The target was a DUF7716 domain-containing protein from Pseudomonadota: MATAPRRLPNEFASTMRLLDAISDLSNLNDNDTIFARKPWTHQSEACVAPLDRESRVPEAIKKLGLDYFLEVSVANEILAVFGERTPTIDEVCELILFYAENDAFPEWIFPSSS

The starting binder was an antibody Fv, with its heavy (H:) and light (L:) chains each numbered sequentially: VH: QVQLQESGPGLVKPSETLSLTCTVSGFLVRRYFWHWVRQAPGKGLEWLGVIGPGGRTHYNTPFTSRLTISVDTSKNQFSLKLSSVTAADTAVYYCARRQRTYFGHWGQGTLVTVSS VL: EIVLTQSPDFQSVTPKEKVTITCRASQSVSKWLHWYQQKPDQSPKLLIKHTALLESGIPSRFSGSGSGTDFTLTINSLEAEDAATYYCQQLSKGPLTFGQGTKLEIK

Co-folded model of the target and the binder:
């Protein structure tokens, strides 16, 4: 897989689908944050960039109407809930969207009680 | 409305196992990362470990051989067991809920004294 | 392990003064550095997350700045109720660590 340069911060912000950022998580910089337009869905317009010097949403990204979604490092950490199982991209998206909204894991991630 | 409350014996004899429970209200314990942090008298905060969804744990290096963190979803509790205690384990023990990379919710703390 | 070293360990302060506490990380923690206040006989309370973002309900006299390895907590006009011990904390890379604490007392 070819590595592409990361998007330059705030000055040249261009967007992708949130699904694309989530699908590329392993190649994103752990120091970056995902920003996305609400309401959040896998099709939401999104951008990946560092926070600004004041630890806030960069002004260029705010002007695109994108909100603070989830830290790349946190997104990668929560994927460990799948353990050795290989999740589908839909499962990954549902988990990450739910966690960004709720700071919590969704119930469907857990096996049925028995 | 989240409340965390530590409970357990306040006095533990050396070489025995320190056992504490954190009772959680306002949130389902299975849905979050839960941490234990302790503070020896007059000292700073020391991270002990975390339990996450699915029962996955990670312990601070000095405690890997002695520490067990577990969850009881039916009681909405998570617990700490620290084996082979010494006087150095005397501390106030806090449970905490992690949000992203920080702790927004803490229990009130419970003092455990290790003494003969 | 990332070691967080605070300075000073202790400071005796007068109300209305500006107080600055520093936290230095042994490796970069990016922006994932947080500050807590602990009053005597109380549990820690989150003040500032992500270096500079005030937690809801925290007075605006508290502010934070920094990046990478060097971070600062500032109290712009100290009040008597701010007498407490302050801790920085990181979880950029495991294990999670706290600074050793900075105790502020009123003169």
């Amino acid at each position: 897989m070819a590595t592409a340069p990361r998007r330059l911060p705030n000055e040249f912000a261009s967007t992708m689908r949130l699904l694309d950022a989530i699908s590329d998580l392993s190649n994103l910089n752990d120091n970056d944050t995902i920003f996305a337009r609400k309401p959040w869905t896998h099709q939401s317009e999104a951008c990946v960039a560092p926070l600004d010097r004041e630890s806030r949403v960069p002004e260029a990204i705010k002007k695109l109407g994108l909100d603070y979604f989830l830290e790349v490092s946190v997104a990668n950490e929560i994927l460990a809930v799948f353990g050795e199982r290989t999740p589908t991209i839909d499962e990954v998206c549902e988990l990450i969207l739910f966690y960004a909204e709720n700071d919590a894991f969704p119930e469907w991630i857990f096996p049925s009680s028995s | 409305q989240v409340q965390l409350q530590e409970s357990g014996p306040g006095l533990v004899k050396p070489s025995e196992t320190l056992s504490l429970t954190c009772t959680v209200s306002g949130f389902l314990v299975r849905r979050y990362f839960w941490h234990w942090v302790r503070q020896a008298p007059g000292k700073g905060l020391e991270w002990l470990g975390v339990i996450g969804p699915g029962g996955r744990t990670h312990y601070n290096t000095p405690f890997t051989s002695r520490l067990t963190i577990s969850v009881d979803t039916s009681k909405n509790q998570f617990s700490l067991k620290l084996s082979s205690v010494t006087a150095a384990d005397t501390a106030v023990y806090y449970c905490a809920r992690r949000q992203r990379t920080y702790f927004g919710h803490w229990g009130q703390g419970t003092l455990v004294t290790v003494s003969s | 392990e990332i070691v967080l070293t605070q300075s000073p360990d202790f400071q005796s302060v007068t109300p209305k003064e500006k107080v600055t506490i520093t936290c230095r990380a042994s490796q970069s923690v990016s922006k994932w550095l947080h500050w807590y206040q602990q009053k005597p006989d109380q549990s820690p309370k989150l003040l500032i997350k992500h270096t500079a973002l005030l937690e809801s309900g925290i007075p605006s006299r508290f502010s934070g700045s920094g990046s990478g390895t060097d971070f600062t907590l500032t109290i712009n006009s100290l009040e008597a109720e701010d007498a407490a011990t302050y801790y920085c904390q990181q979880l950029s890379k495991g294990p999670l660590t706290f600074g050793q604490g900075t105790k502020l007392e009123i003169k």

The structures and binding effects described here, however plausible, were computed rather than measured.

The first design combined G to W at position H:54 with R to F at position H:100, and the prediction classed it as strongly affinity-reducing against the starting binder, our initial reference. H:G54, in CDR-H2, had only grazed the target's F110 (target residues carry no prefix). H:R100, in CDR-H3, had formed salt bridges with E71 and D103, hydrogen-bonded to the backbones of F69 and A100, and rested against L70. The variant had no reliable bound structure, and this design alone could not apportion the blame.

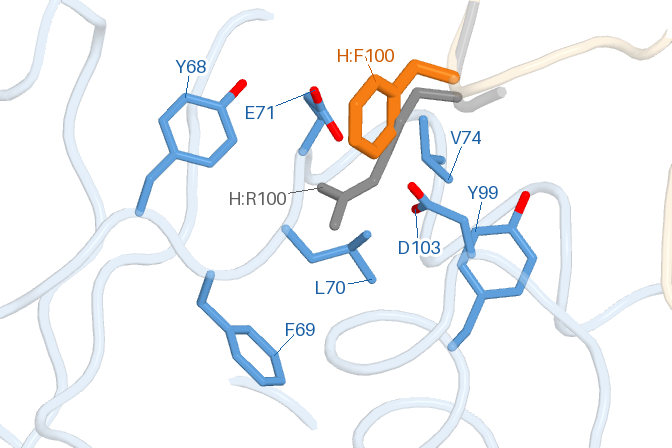
R to F at H:100, overlaid on the reference pose near E71 and D103, with the old side chain gray, the new one orange and target residues blue. Each close-up shows one of several predicted models, with close polar atoms joined by dashes; the text goes by what most predictions agree on, which may be fewer bonds.

With W to N at position L:32, one would expect the binder to hold the target about as tightly as the reference did. This CDR-L1 tryptophan had lain against L51 and E71, whereas asparagine only brushed E71 and S73. The large ring's packing therefore seemed dispensable here, but with no clear gain, tryptophan stayed.

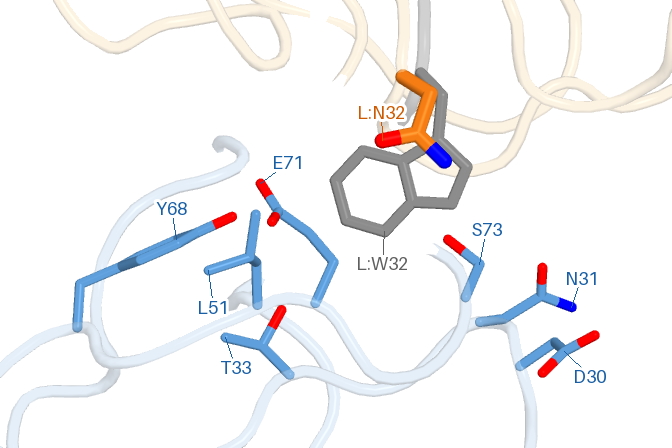
W to N at L:32, with the target's L51, E71 and S73.

For the design pairing P to F at position H:53 with R to A at position H:98, binding was predicted to deteriorate sharply. H:P53, in CDR-H2, had nestled against F105 and F110, while H:R98, in CDR-H3, had formed a salt bridge with E77. No convincing complex emerged. The added bulk, the lost charge or both could have been responsible.

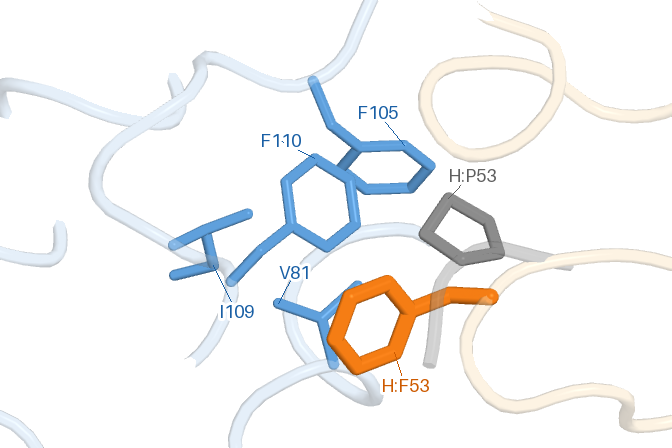
P to F at H:53, among the target's V81, F105, I109 and F110.

Our calculations indicated that R to V at position H:100 heavily disfavored complex formation, and they could not place the variant on the target with confidence. Valine is short and nonpolar, so it presumably could replace neither arginine's hydrogen bonds to the target backbone nor its pairing with E71 and D103.

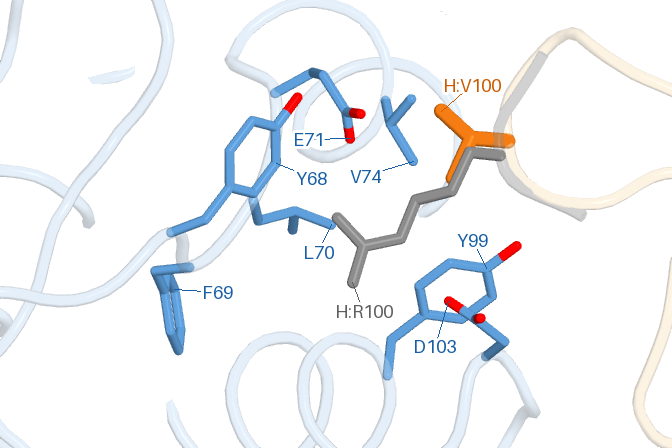
R to V at H:100, overlaid on the reference pose beside the target's F69, E71 and D103.

With R to F at position H:100 alone, affinity was estimated to be far lower than that of the reference. Again there was no trustworthy pose. A larger hydrophobic side chain did not fix valine's problem, suggesting that this site needed charge and hydrogen-bond donors. The substitution was also enough to account for the first design's result, leaving the effect of H:W54 unknown.

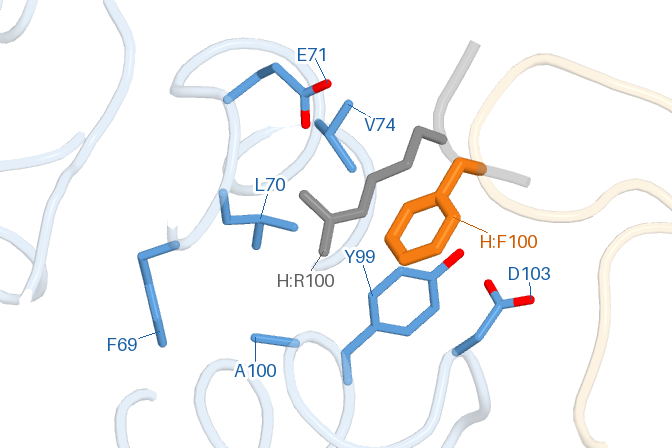
R to F at H:100, with the target's L70, E71, A100 and D103.

Y to W at position H:32 was classified computationally as affinity-reducing. In CDR-H1, both the tyrosine and its replacement sat against D103 and A104, so the contacts did not explain the loss. The bulkier ring may simply have fitted less comfortably beside this target loop.

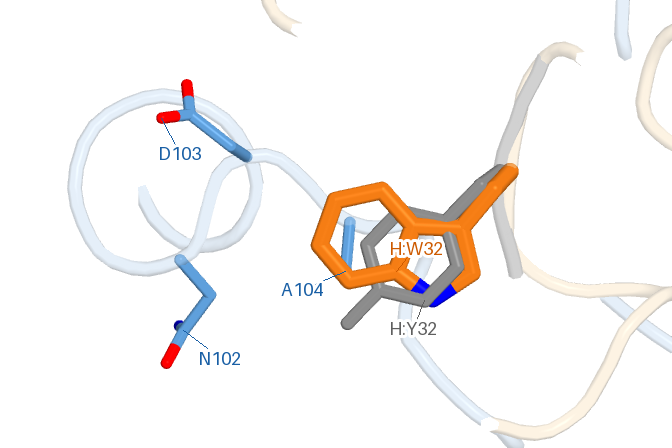
Y to W at H:32, next to the target's N102, D103 and A104.

One would expect the design with A to H at position L:52 to bind more tightly than the reference. The alanine, in CDR-L2, had scarcely reached E54 and S55. Histidine hydrogen-bonded to the S55 backbone and to R56, and also leaned against R56. Elsewhere, H:F33 gained contact with Y99 and L:S67 bonded to the R53 backbone, while L:K31 lost its bond to the D52 backbone. A longer, polar side chain apparently suited this polar loop, and the design became the reference.

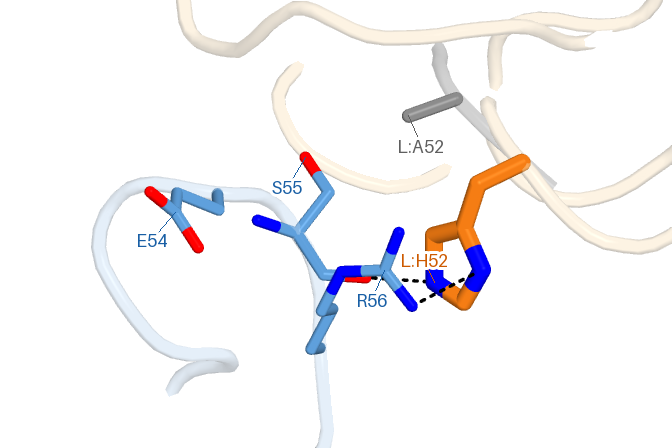
A to H at L:52, alongside the target's E54, S55 and R56.

For P to N at position H:53, modelled binding deteriorated greatly. Asparagine hydrogen-bonded to the E77 backbone and touched V81 and F105, but proline's contact with F110 disappeared, as did that between H:F33 and Y99. The new bond was probably poor compensation for putting an amide on a hydrophobic patch and giving up proline's rigidity.

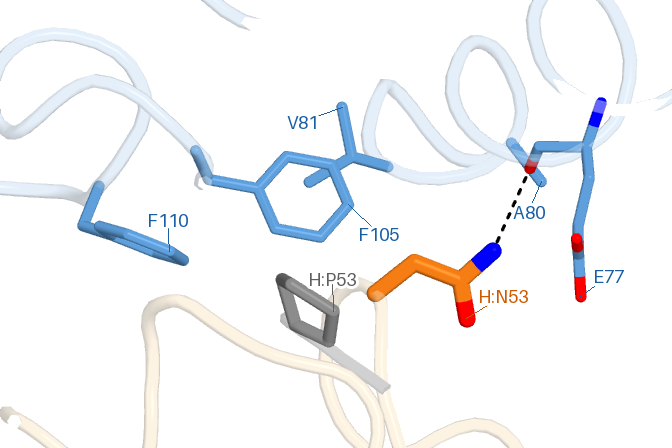
P to N at H:53, with the target's E77, V81, F105 and F110.

Our calculations indicated that G to L at position H:52 was roughly neutral toward complex formation. This CDR-H2 glycine had made no lasting contact, and leucine only skimmed E77 and A80. Contacts appeared elsewhere, including H:R31 against F105 and a backbone hydrogen bond from H:R100 to Y99, without a clear benefit. There seemed to be room for leucine, but it was not carried forward.

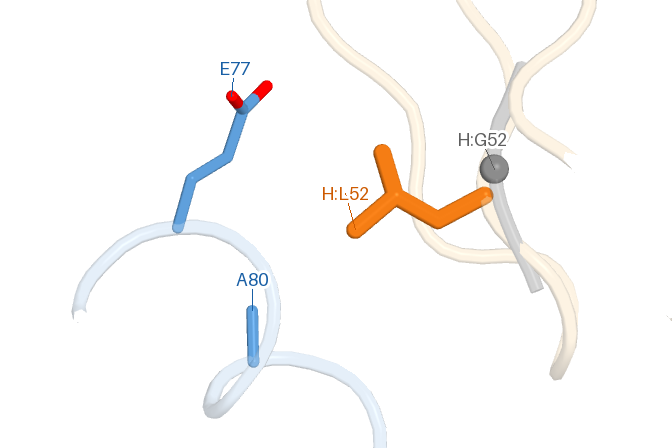
G to L at H:52, near the target's E77 and A80.

The affinity of a design combining P to G at position H:53 with Q to E at position H:99 was estimated to be lower than the reference's. Glycine traded proline's packing against F105 and F110 for glancing contacts with A80, V81 and F105. In CDR-H3, glutamine had rested on D103, whereas glutamate found no stable partner. Lost packing and repulsion between acidic side chains were both plausible causes, but neither substitution was tested alone.

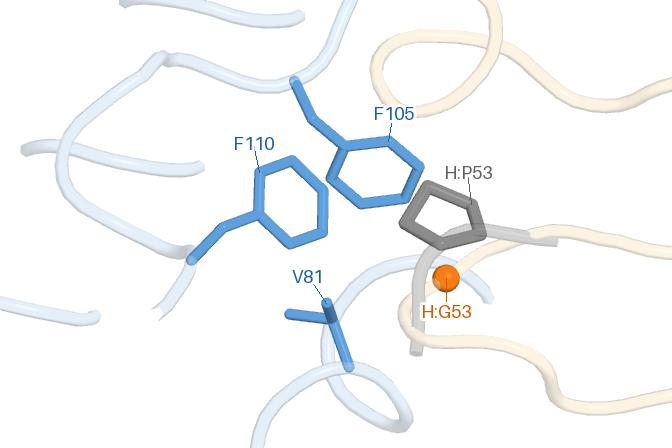
P to G at H:53, with the target's V81, F105 and F110.

R to F at position H:100, now made on the reference carrying L:H52, was classed by the prediction as severely affinity-reducing. Arginine had still been engaging E71, D103 and the target backbone, and phenylalanine again yielded no dependable complex. The added light-chain contacts apparently could not make up for it.

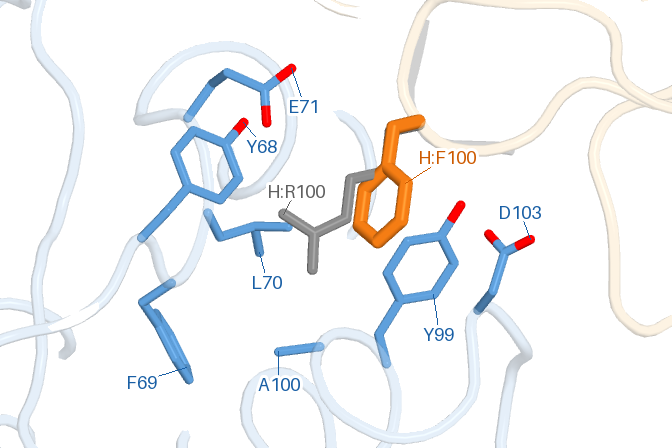
R to F at H:100, surrounded by the target's F69, E71, A100 and D103.

With Y to H at position H:32, one would expect tighter binding than the reference offered. Histidine kept the contact with A104 and hydrogen-bonded to the backbone of D103, a residue that tyrosine had only pressed against. CDR-H3 gained hydrogen bonds too: H:R97 to the D103 backbone, H:Q99 to D103, and the H:R100 backbone to Y99. Taken with the tryptophan result, this suggested that a smaller, polar ring let the binder settle around D103. This design became the reference.

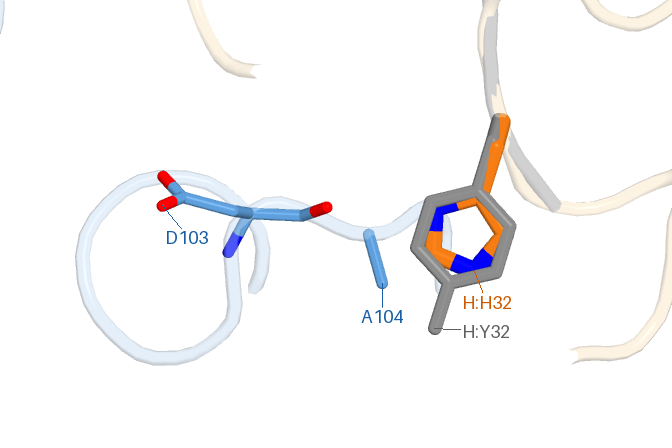
Y to H at H:32, beside the target's D103 and A104.

For V to I at position L:29 together with L to Q at position L:53, predicted binding improved, and both substitutions entered the reference. Neither position, in CDR-L1 and CDR-L2 respectively, touched the target consistently before or after. Elsewhere, H:R100 gained packing and a hydrogen bond with Y68, and L:K31 bonded to the D30 backbone. Meanwhile E71 lost its salt bridge with H:R100 and its contact with L:W32, and the L:G66 backbone let go of S55. The benefit may have come from subtly reshaped loops, but the contacts gave no clear explanation, and neither substitution could be credited separately.

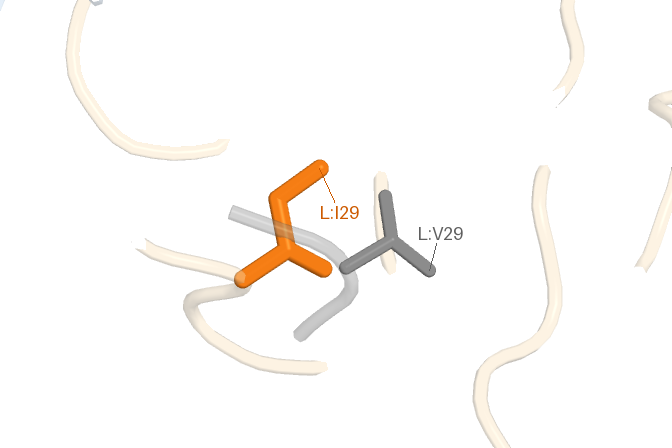
V to I at L:29, with no target residue near enough to be drawn.

Our calculations indicated that P to F at position H:53 plus W to L at position L:32 strongly disfavored complex formation. Phenylalanine reached V81 and I109 as well as proline's partners, F105 and F110. Leucine only brushed Y68, where tryptophan had lain against both L51 and Y68. H:R100 also switched from Y68 back to E71, and H:Q99 lost its hydrogen bond to D103. The earlier tolerance of asparagine at L:32 cast suspicion on H:F53, though that was a different substitution in a different reference.

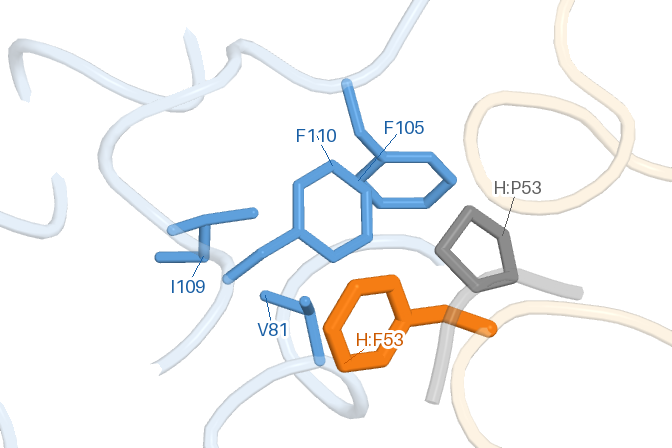
P to F at H:53, facing the target's V81, F105, I109 and F110.

With R to V at position H:56, affinity was estimated to be close to that of the reference, which was retained. Both side chains at this CDR-H2 position rested against A80, suggesting that this arginine supplied a modest nonpolar contact and that its charge mattered little.

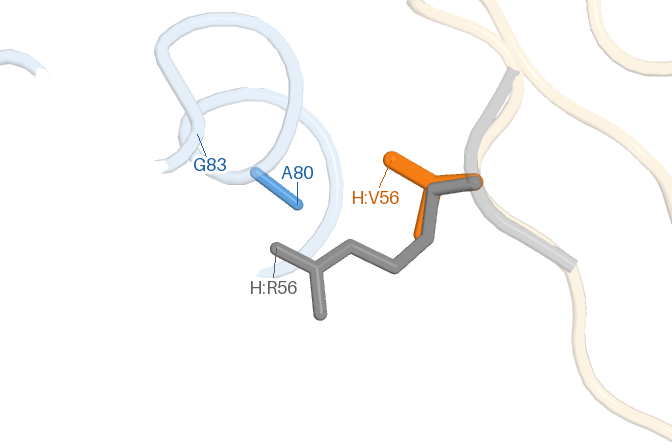
R to V at H:56, near the target's A80 and G83.

The best design overall carried Y to H at H:32, V to I at L:29, A to H at L:52 and L to Q at L:53. It had a confidently modelled interface and was predicted to bind far better than the starting binder.

Its sequence was: VH: QVQLQESGPGLVKPSETLSLTCTVSGFLVRRHFWHWVRQAPGKGLEWLGVIGPGGRTHYNTPFTSRLTISVDTSKNQFSLKLSSVTAADTAVYYCARRQRTYFGHWGQGTLVTVSS VL: EIVLTQSPDFQSVTPKEKVTITCRASQSISKWLHWYQQKPDQSPKLLIKHTHQLESGIPSRFSGSGSGTDFTLTINSLEAEDAATYYCQQLSKGPLTFGQGTKLEIK

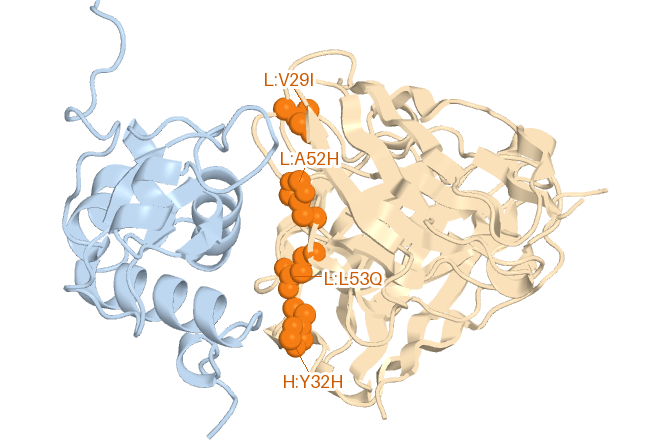
The final complex, with the target pale blue, the binder pale orange and the side chains that differ from the start as orange spheres.

Against this target, the predictions favored arginines facing the acidic residues. H:R100 had the strongest support, pairing with D103 and bonding to the target backbone. H:R30 and H:R31 met E107, and H:R98 met E77, although none of these was changed alone. On the hydrophobic surface around F105, the best design kept the aromatic H:F33 and a compact, rigid proline at H:53.

Predicted gains came from histidines able to hydrogen-bond to target loops, at H:32 and L:52, and from the pairing of L:I29 with L:Q53. Positions L:32, H:52 and H:56 each tolerated a substitution without benefit. The predictions argued against hydrophobic replacements at H:100, a larger ring at H:32, and giving up H:P53, whose loss accompanied weaker computed binding every time.